User: How does a small protein grip a surface where oily and aromatic side chains lie among charged ones? The target is a TPD domain-containing protein from Methanosarcina, possibly just one domain of it.

Target sequence: MRKEIGKALDADYFFSPRAHEMQCKKGEMGEGIIQRWLDDRNISYCTEAEIRAHGDGKTPDFVLSDPICIEDHMVRWIESKALFGDELEHKHYAKKQFGEYANIFGEGMVVYWYGYLEDLPSEGEGYLVKDHSFFEEYKEQTDELFNYLVYW

Starting minibinder: MSEAEREFRAAVELVAREGGLDPERVETRFREALADLDEIEDVVFEGLPFLTPEQKRRALDALREMAAQ

Folding the sequences together gives this model.
């Protein structure tokens, strides 16, 4: 019952087709920056779409073929969120996604493109939290995303 | 009408206004979500991207209070 209802909600997000298109565009822009960042570094990865075609369940936006070291963490997955990471948003997605990814795939990195609260609990979570400032080389792309409407 | 019902209707109106949505459709969907607290959370955080963080908090609180009736 609950999972079927949850799937119906996910499939039926769209009381507003325009709002859906805008949110999808923001998500694509964020994922595109990460993909370019990985490609420029010749880091091998599978995207969520590629993983879903071969398996079940929720998967990170990117799963790295070999882990990379970021701030002494061996990062194996990256998740892009085109939203601001406040306490409630982070708690929700940590419960629904990031915690599970850390358990299944190992250490990861979460990117809140519009920033996040300075004191978010991240110690011991199994993933790093970053925003657009981590991607300074891609300022043109991050500026475009950052200047896109955050709220309607 | 209870305070929870009043806040619930205010949340419906807020969401309909901010999303450019039919209030009757919003109310129907919200009432379906009241059966499950995790469903409420999913609807607010994943279904209402056009709300500000404070608006999401208000909607979440309103739905949770209504579900507790």
């Amino acid at each position: 019952m609950r999972k079927e209802i949850g799937k119906a909600l996910d499939a039926d997000y769209f009381f507003s087709p325009r709002a859906h298109e805008m949110q999808c565009k923001k998500g694509e822009m964020g994922e595109g920056i990460i993909q370019r960042w990985l490609d420029d570094r010749n880091i091998s990865y599978c995207t969520e779409a590629e993983i879903r075609a071969h398996g079940d369940g929720k998967t990170p936006d990117f799963v790295l073929s070999d882990p990379i070291c970021i701030e002494d963490h061996m990062v194996r997955w990256i998740e892009s969120k085109a939203l601001f990471g406040d306490e409630l948003e982070h708690k929700h997605y940590a419960k629904k996604q990031f915690g599970e990814y850390a358990n299944i795939f190992g250490e990861g990195m979460v990117v809140y493109w519009y920033g996040y609260l300075e004191d978010l609990p991240s110690e011991g979570e199994g993933y790093l939290v970053k925003d657009h400032s981590f991607f300074e080389e891609y300022k043109e792309q991050t500026d475009e995303l950052f200047n896109y409407l955050v709220y309607w | 009408m209870s305070e929870a019902e009043r806040e619930f209707r205010a949340a419906v109106e807020l969401v309909a206004r901010e999303g450019g949505l039919d209030p009757e459709r919003v109310e129907t969907r919200f009432r379906e979500a009241l059966a499950d607290l995790d469903e409420i959370e999913d609807v607010v955080f994943e279904g209402l991207p056009f709300l500000t963080p404070e608006q999401k908090r208000r909607a979440l609180d309103a739905l949770r209070e209504m579900a507790a009736q």

Advisor: It has to cover nonpolar patches while leaving charged groups either water or a partner. The starting binder's third helix lies against the target's L88, E89, H92, Y93, K95 and K96, and its fourth also reaches L88 and E89. Other binder residues meet the target's F15, S16, A19, Q23 and W152. Every structure and outcome here is computed, so each reflects a model's picture of the interface and not a measurement.

User: What happens with P to W at position 49? This binder loop residue rests against the target's Q23 and W152.

Advisor: That candidate is expected to be a weaker binder, and it has no reliable placement on the target. Proline is compact and restricts the backbone, so tryptophan may crowd the site or loosen the loop.

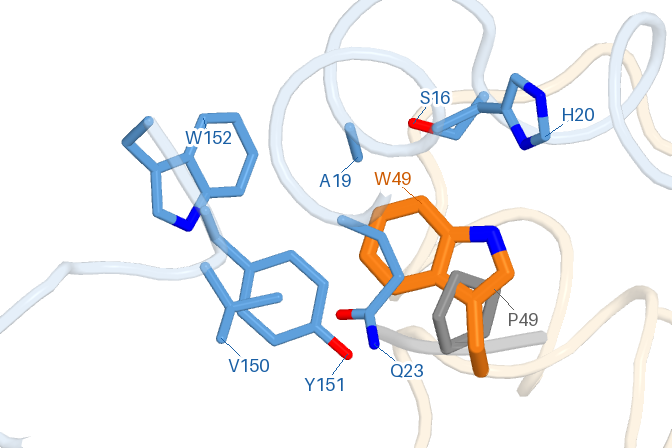
P to W at position 49 near the target's Q23 and W152, with the old side chain gray, the new one orange and target residues blue. Only one of the repeated predictions is pictured each time, with dashes for its possible hydrogen bonds; the description keeps to bonds found in a majority of the models.

User: What about R to E at position 25, in the second helix, where arginine has no lasting target contact?

Advisor: Predicted binding is essentially unchanged, so the parent sequence stays. The binder shifts, but glutamate finds no steady partner either, which probably explains why reversing the charge matters so little.

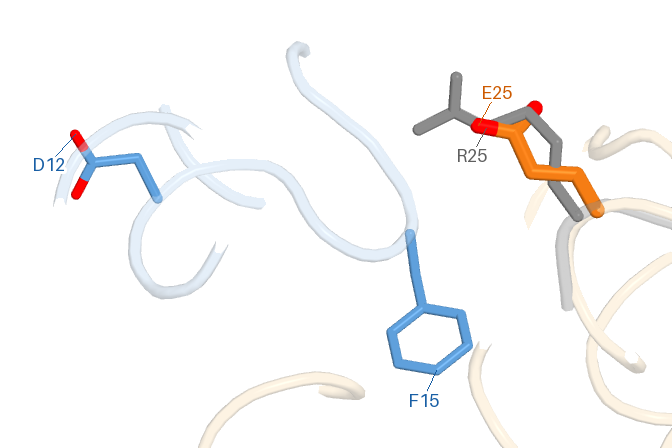
R to E at position 25, with the target's D12 and F15.

User: Suppose we combine D to R at position 42, L to R at 51 and K to Y at 56. D42 and K56 form salt bridges with the target's K96 and E89, respectively, while L51 has no regular contact.

Advisor: A much weaker binder is expected, with no dependable pose. Both charge pairs become impossible, and arginine at 42 could repel the target's lysine, though no substitution can be blamed individually.

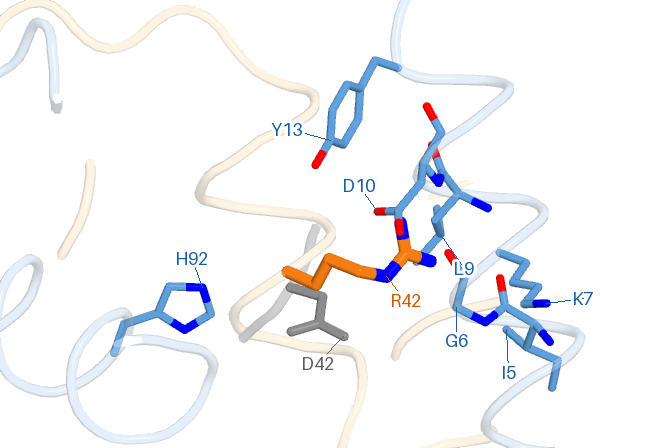
D to R at position 42, laid onto the parent's pose, with the target's D10, Y13 and H92.

User: And E to I at position 46 with P to V at 49? E46 hydrogen-bonds to the target's H92 and lies against its Y93, while P49 meets its Q23 and W152.

Advisor: This pair is expected to make a far weaker binder, and its position on the target is uncertain. Isoleucine cannot supply the side-chain hydrogen bond, and valine lacks proline's ring. Either loss could matter.

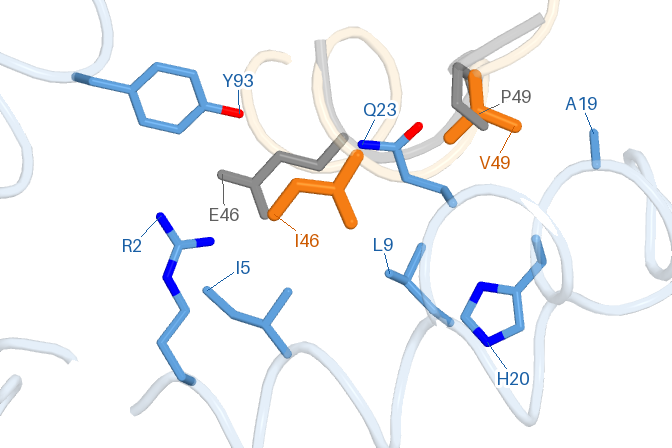
E to I at position 46 and P to V at 49, with the target's A19, Q23 and Y93.

User: How about R to F at position 29, D to T at 36 and T to V at 52? Only R29 has a steady contact, against the target's F15.

Advisor: Expect a much weaker binder, for which no convincing pose emerges. Pairing aromatic rings sounds attractive, but the contacts don't explain this result. The other substitutions might disturb the binder's loops.

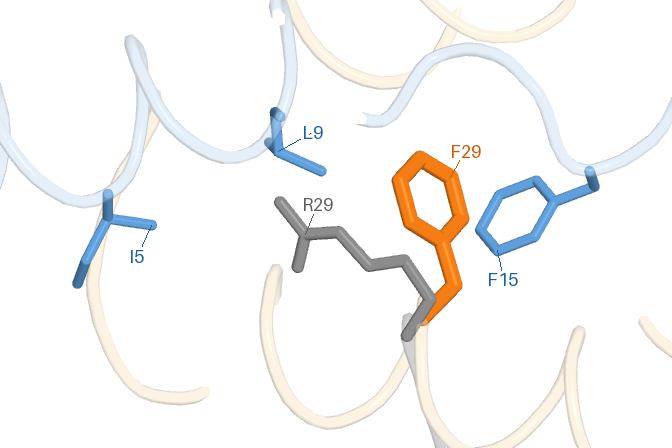
R to F at position 29, laid onto the parent's pose, with the target's F15.

User: What does E to I at position 41 do alone? This third-helix glutamate leans on the target's H92, hydrogen-bonds to it and forms a salt bridge with its K95.

Advisor: It is expected to give a far weaker binder, with no settled pose. Isoleucine offers neither polar interaction, and a branched, oily group probably fits poorly beside histidine and lysine.

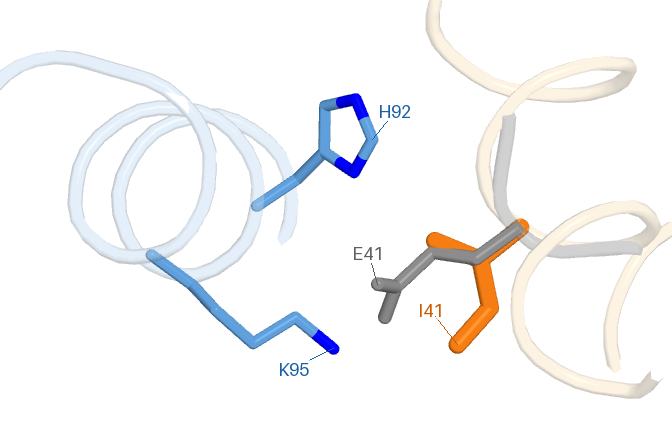
E to I at position 41, laid onto the parent's pose, with the target's H92 and K95.

User: What about L to Y at position 60? The leucine, in the fourth helix, makes no consistent target contact.

Advisor: This candidate is expected to be a stronger binder and becomes the parent sequence. Y60 lies against the target's L88, the pose shifts, and the binder's P53 meets the target's F84. The longer aromatic side chain appears to reach a nonpolar surface that leucine missed.

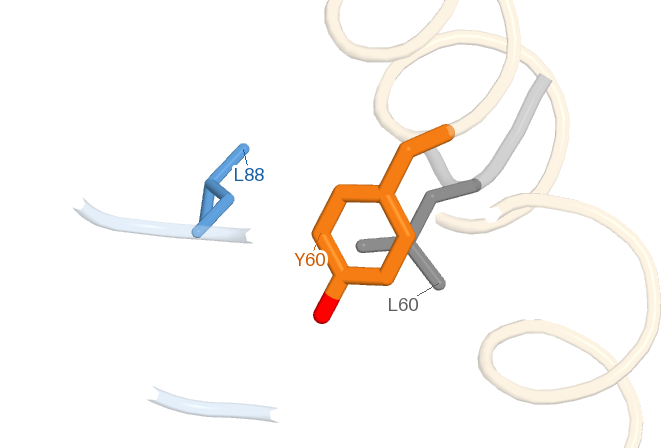
L to Y at position 60, with the target's L88.

User: Now take E to Q at position 41 and Y to G at 60. E41 bonds to the target's H92 and K95, and Y60 covers its L88.

Advisor: The expectation is a much weaker binder, without a trustworthy pose. Glycine removes the ring and tends to destabilize helices, while glutamine removes a charge. Their effects can't be separated.

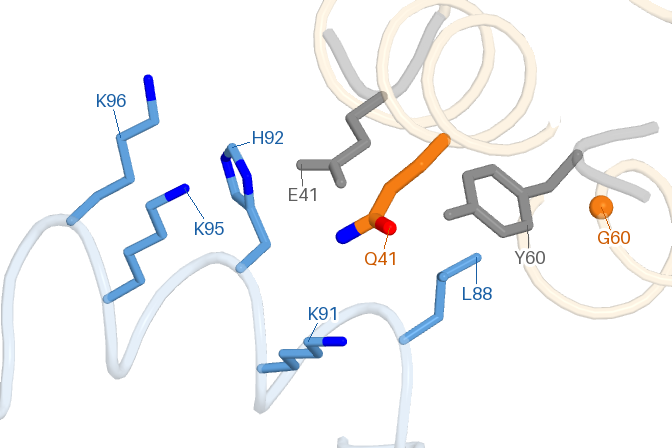
E to Q at position 41 and Y to G at 60, with the target's L88, H92 and K95.

User: What about L to A at position 21, R to E at 25 and V to L at 43? L21 touches the target's F15 and S16, V43 touches its F15, and R25 has no steady partner.

Advisor: Together they are expected to yield a stronger binder, and all are carried forward. A21 still rests on F15, which E25 and L43 only graze. The binder's F50 gains contact with F15 and S16, and its E46 settles against H92, although its F30 loses its packing on F15 and its E41 no longer hydrogen-bonds to H92. Repacking around F15 may be the benefit, with no single substitution clearly responsible.

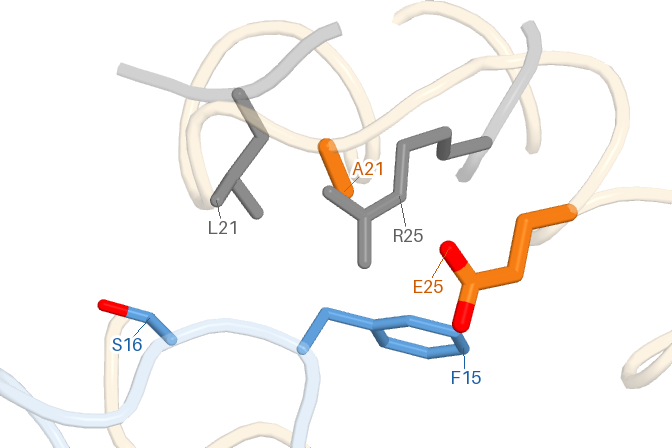
L to A at position 21 and R to E at 25, with the target's F15 and S16.

User: And E to V at position 46 with P to K at 53? E46 hydrogen-bonds to the target's H92 and lies against both it and Y93. P53 just brushes the target's D86.

Advisor: A far weaker binder is expected, and its placement is unclear. Lysine could in principle pair with D86, but valine gives up the hydrogen bond, and losing proline may alter the start of the fourth helix.

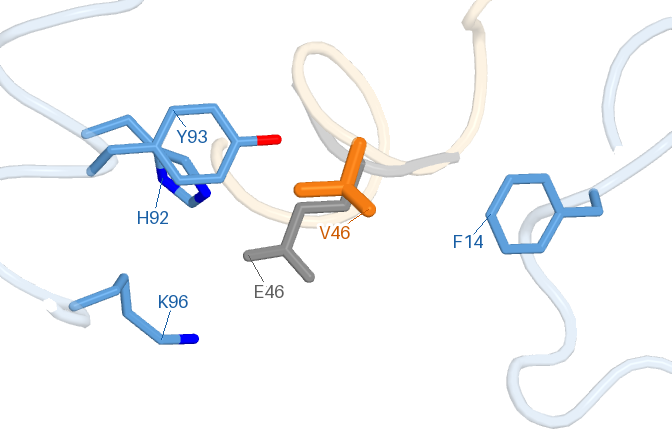
E to V at position 46, laid onto the parent's pose, with the target's H92 and Y93.

User: Consider E to R at position 41, R to L at 57 and Y to N at 60. E41 pairs with the target's K95, and the other two rest on its L88.

Advisor: That combination is expected to be a much weaker binder, with no reliable pose. Plausibly, arginine repels K95 and asparagine is too short and polar to cover L88. The leucine's own effect is unknown.

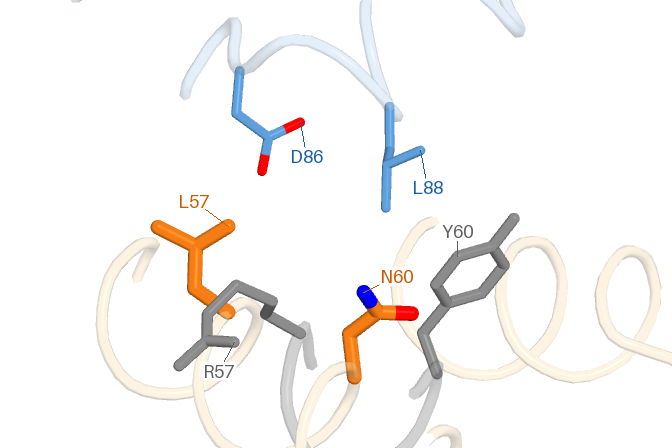
R to L at position 57 and Y to N at 60, with the target's D86 and L88.

User: What about just E to M at position 46, replacing the glutamate that meets the target's H92 and Y93?

Advisor: Even alone, it is expected to make a far weaker binder that lacks a well-defined pose. Methionine has similar reach and flexibility but no carboxylate. Together with the isoleucine and valine candidates, this suggests that nonpolar packing cannot replace the hydrogen bond to H92.

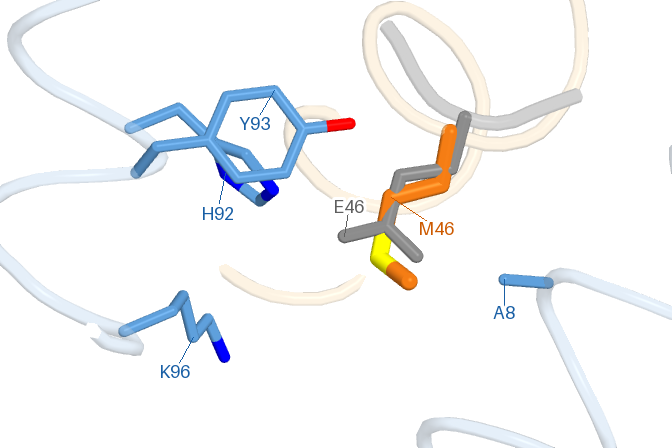
E to M at position 46, with the target's H92, Y93 and K96.

User: How do F to V at position 30, D to Q at 38 and F to Y at 45 fare? F30 grazes the target's F15, and D38 pairs with its K95. F45 nestles against its L88, E89 and H92, with a backbone hydrogen bond to its Y93.

Advisor: The result is expected to be a much weaker binder, and no pose is convincing. The added hydroxyl may not fit, the salt bridge may be missed, or valine may leave a cavity within the binder.

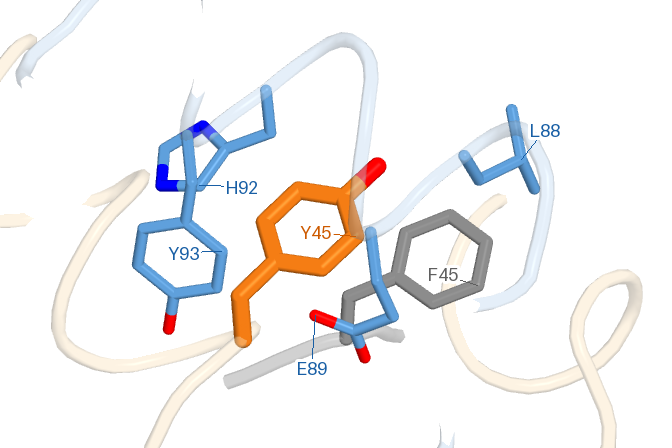
F to Y at position 45, with the target's L88, E89, H92 and Y93.

User: What of E to S at position 41 with R to Q at 64? E41 has its salt bridge to the target's K95, and R64 has no persistent contact.

Advisor: Here a stronger binder is expected, so both enter the parent sequence. S41 hydrogen-bonds to the target's H92, while Q64 stays unengaged. The salt bridge from 41 thus seems dispensable, perhaps because the binder's D38 also serves K95. Serine's small hydroxyl may suit the histidine, though Q64 could contribute indirectly.

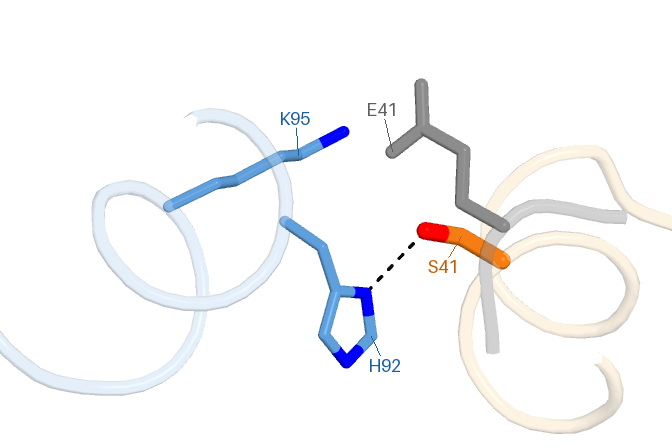
E to S at position 41, with the target's H92 and K95.

User: Then A to M at position 33, E to Q at 39 and P to N at 49? A33 skims the target's Y13, E39 hydrogen-bonds to it, and P49 now lies against the target's A19 and Q23.

Advisor: This candidate is expected to be a far weaker binder, with no dependable placement. Every replacement of P49 so far has fared poorly, hinting that its shape matters, but the changes near Y13 could also be responsible.

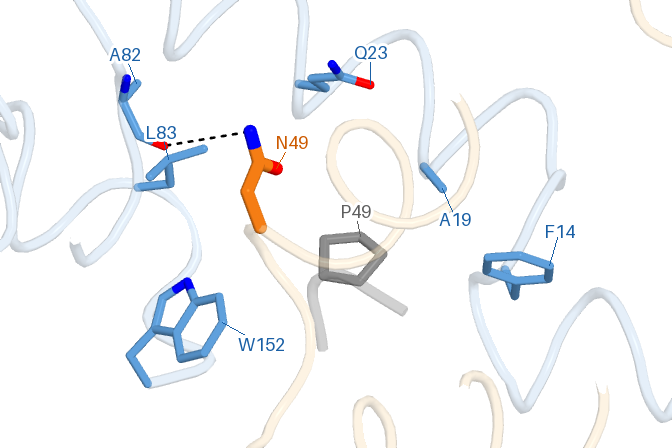
P to N at position 49, with the target's A19, Q23 and W152.

User: What about E to S at position 25 and D to E at 61? E25 only brushes the target's F15, and D61, in the fourth helix, has no steady partner.

Advisor: These are expected to produce a stronger binder, and both are kept. Neither residue gains a contact, but the pose shifts. The target's H20 now meets the binder's P49 and hydrogen-bonds to the backbone of its G47. The binder's V15 and L48 leave the target's F15, and its R57 loses a salt bridge to D86. Engaging H20 may outweigh those losses, though the contacts don't show why the shift happens.

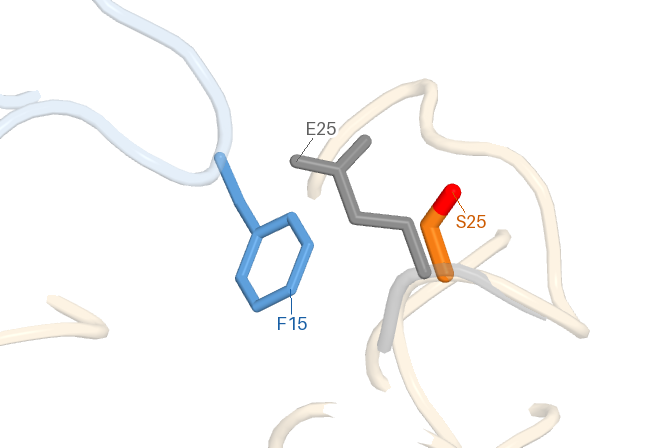
E to S at position 25, with the target's F15.

User: And S to D at position 41 with F to I at 45? S41 hydrogen-bonds to the target's H92, and F45 sits among its L88, E89, H92 and Y93.

Advisor: They are expected to leave a much weaker binder. D41 hardly reaches H92, and I45 touches L88, H92 and Y93 but loses the E89 contact and the backbone hydrogen bond. The pose moves, taking the binder's R57 off L88. A poorer fit at either position could be the cause.

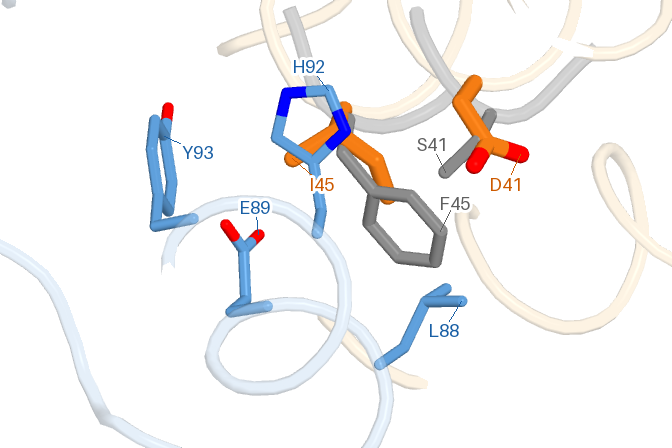
S to D at position 41 and F to I at 45, with the target's L88, E89, H92 and Y93.

User: What about S to R at position 25, S to E at 41 and K to R at 56? S25 grazes the target's F15, S41 bonds to its H92, and K56 pairs with its E89.

Advisor: A far weaker binder is expected. R25 still grazes F15, R56 keeps the salt bridge, and E41 engages both H92 and K95. Yet the pose shifts: the binder's V15 regains F15, while its G47 and P49 lose H20 and its F50 loses S16. Good local pairings may be offset by losses across the site.

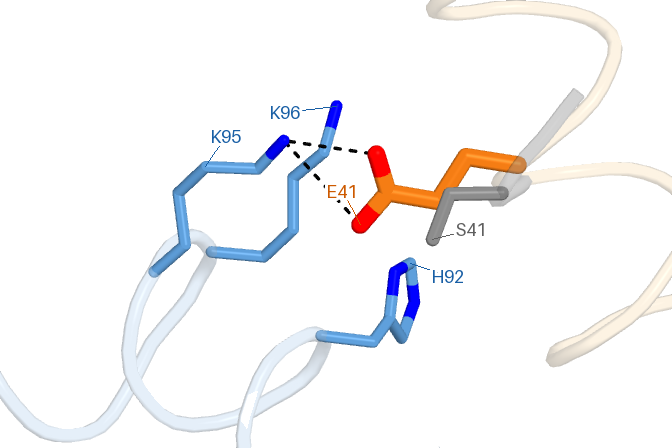
S to E at position 41, with the target's H92, K95 and K96.

User: Which design comes out best overall?

Advisor: The standing parent sequence, which is expected to be a far stronger binder than the start and has a confidently predicted interface. It carries A21, S25, S41, L43, Y60, E61 and Q64.

Final sequence: MSEAEREFRAAVELVAREGGADPESVETRFREALADLDEISDLVFEGLPFLTPEQKRRAYEALQEMAAQ

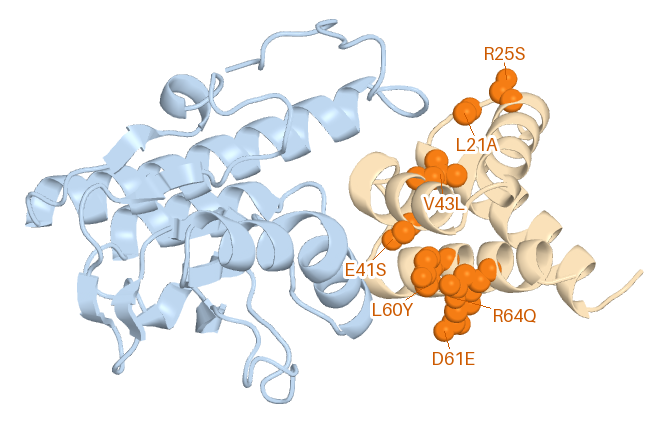
The final complex, with the target pale blue, the binder pale orange and side chains that differ from the start as orange spheres.

User: So what does this target want from a binder?

Advisor: The predictions favor nonpolar packing bordered by well-placed polar groups. On the binder's third helix, that means phenylalanine at 45 against the target's L88, E89 and H92, with glutamate at 46 and a small hydroxyl at 41 hydrogen-bonding to H92. An aromatic side chain at 60 joins R57 over the target's L88. The binder's D38, D42 and K56 complement the target's K95, K96 and E89, though none was tested alone.

Across the site, the favored design surrounds the target's F15 with A21, V26, R29 and F50, and meets its H20 with P49 and the G47 backbone. The predictions most clearly discourage oily replacements at 41 and 46 and tryptophan at 49. With less certainty, they argue against replacing F45, shrinking Y60, placing positive charges opposite the target's lysines, or gaining a salt bridge at the cost of the wider fit.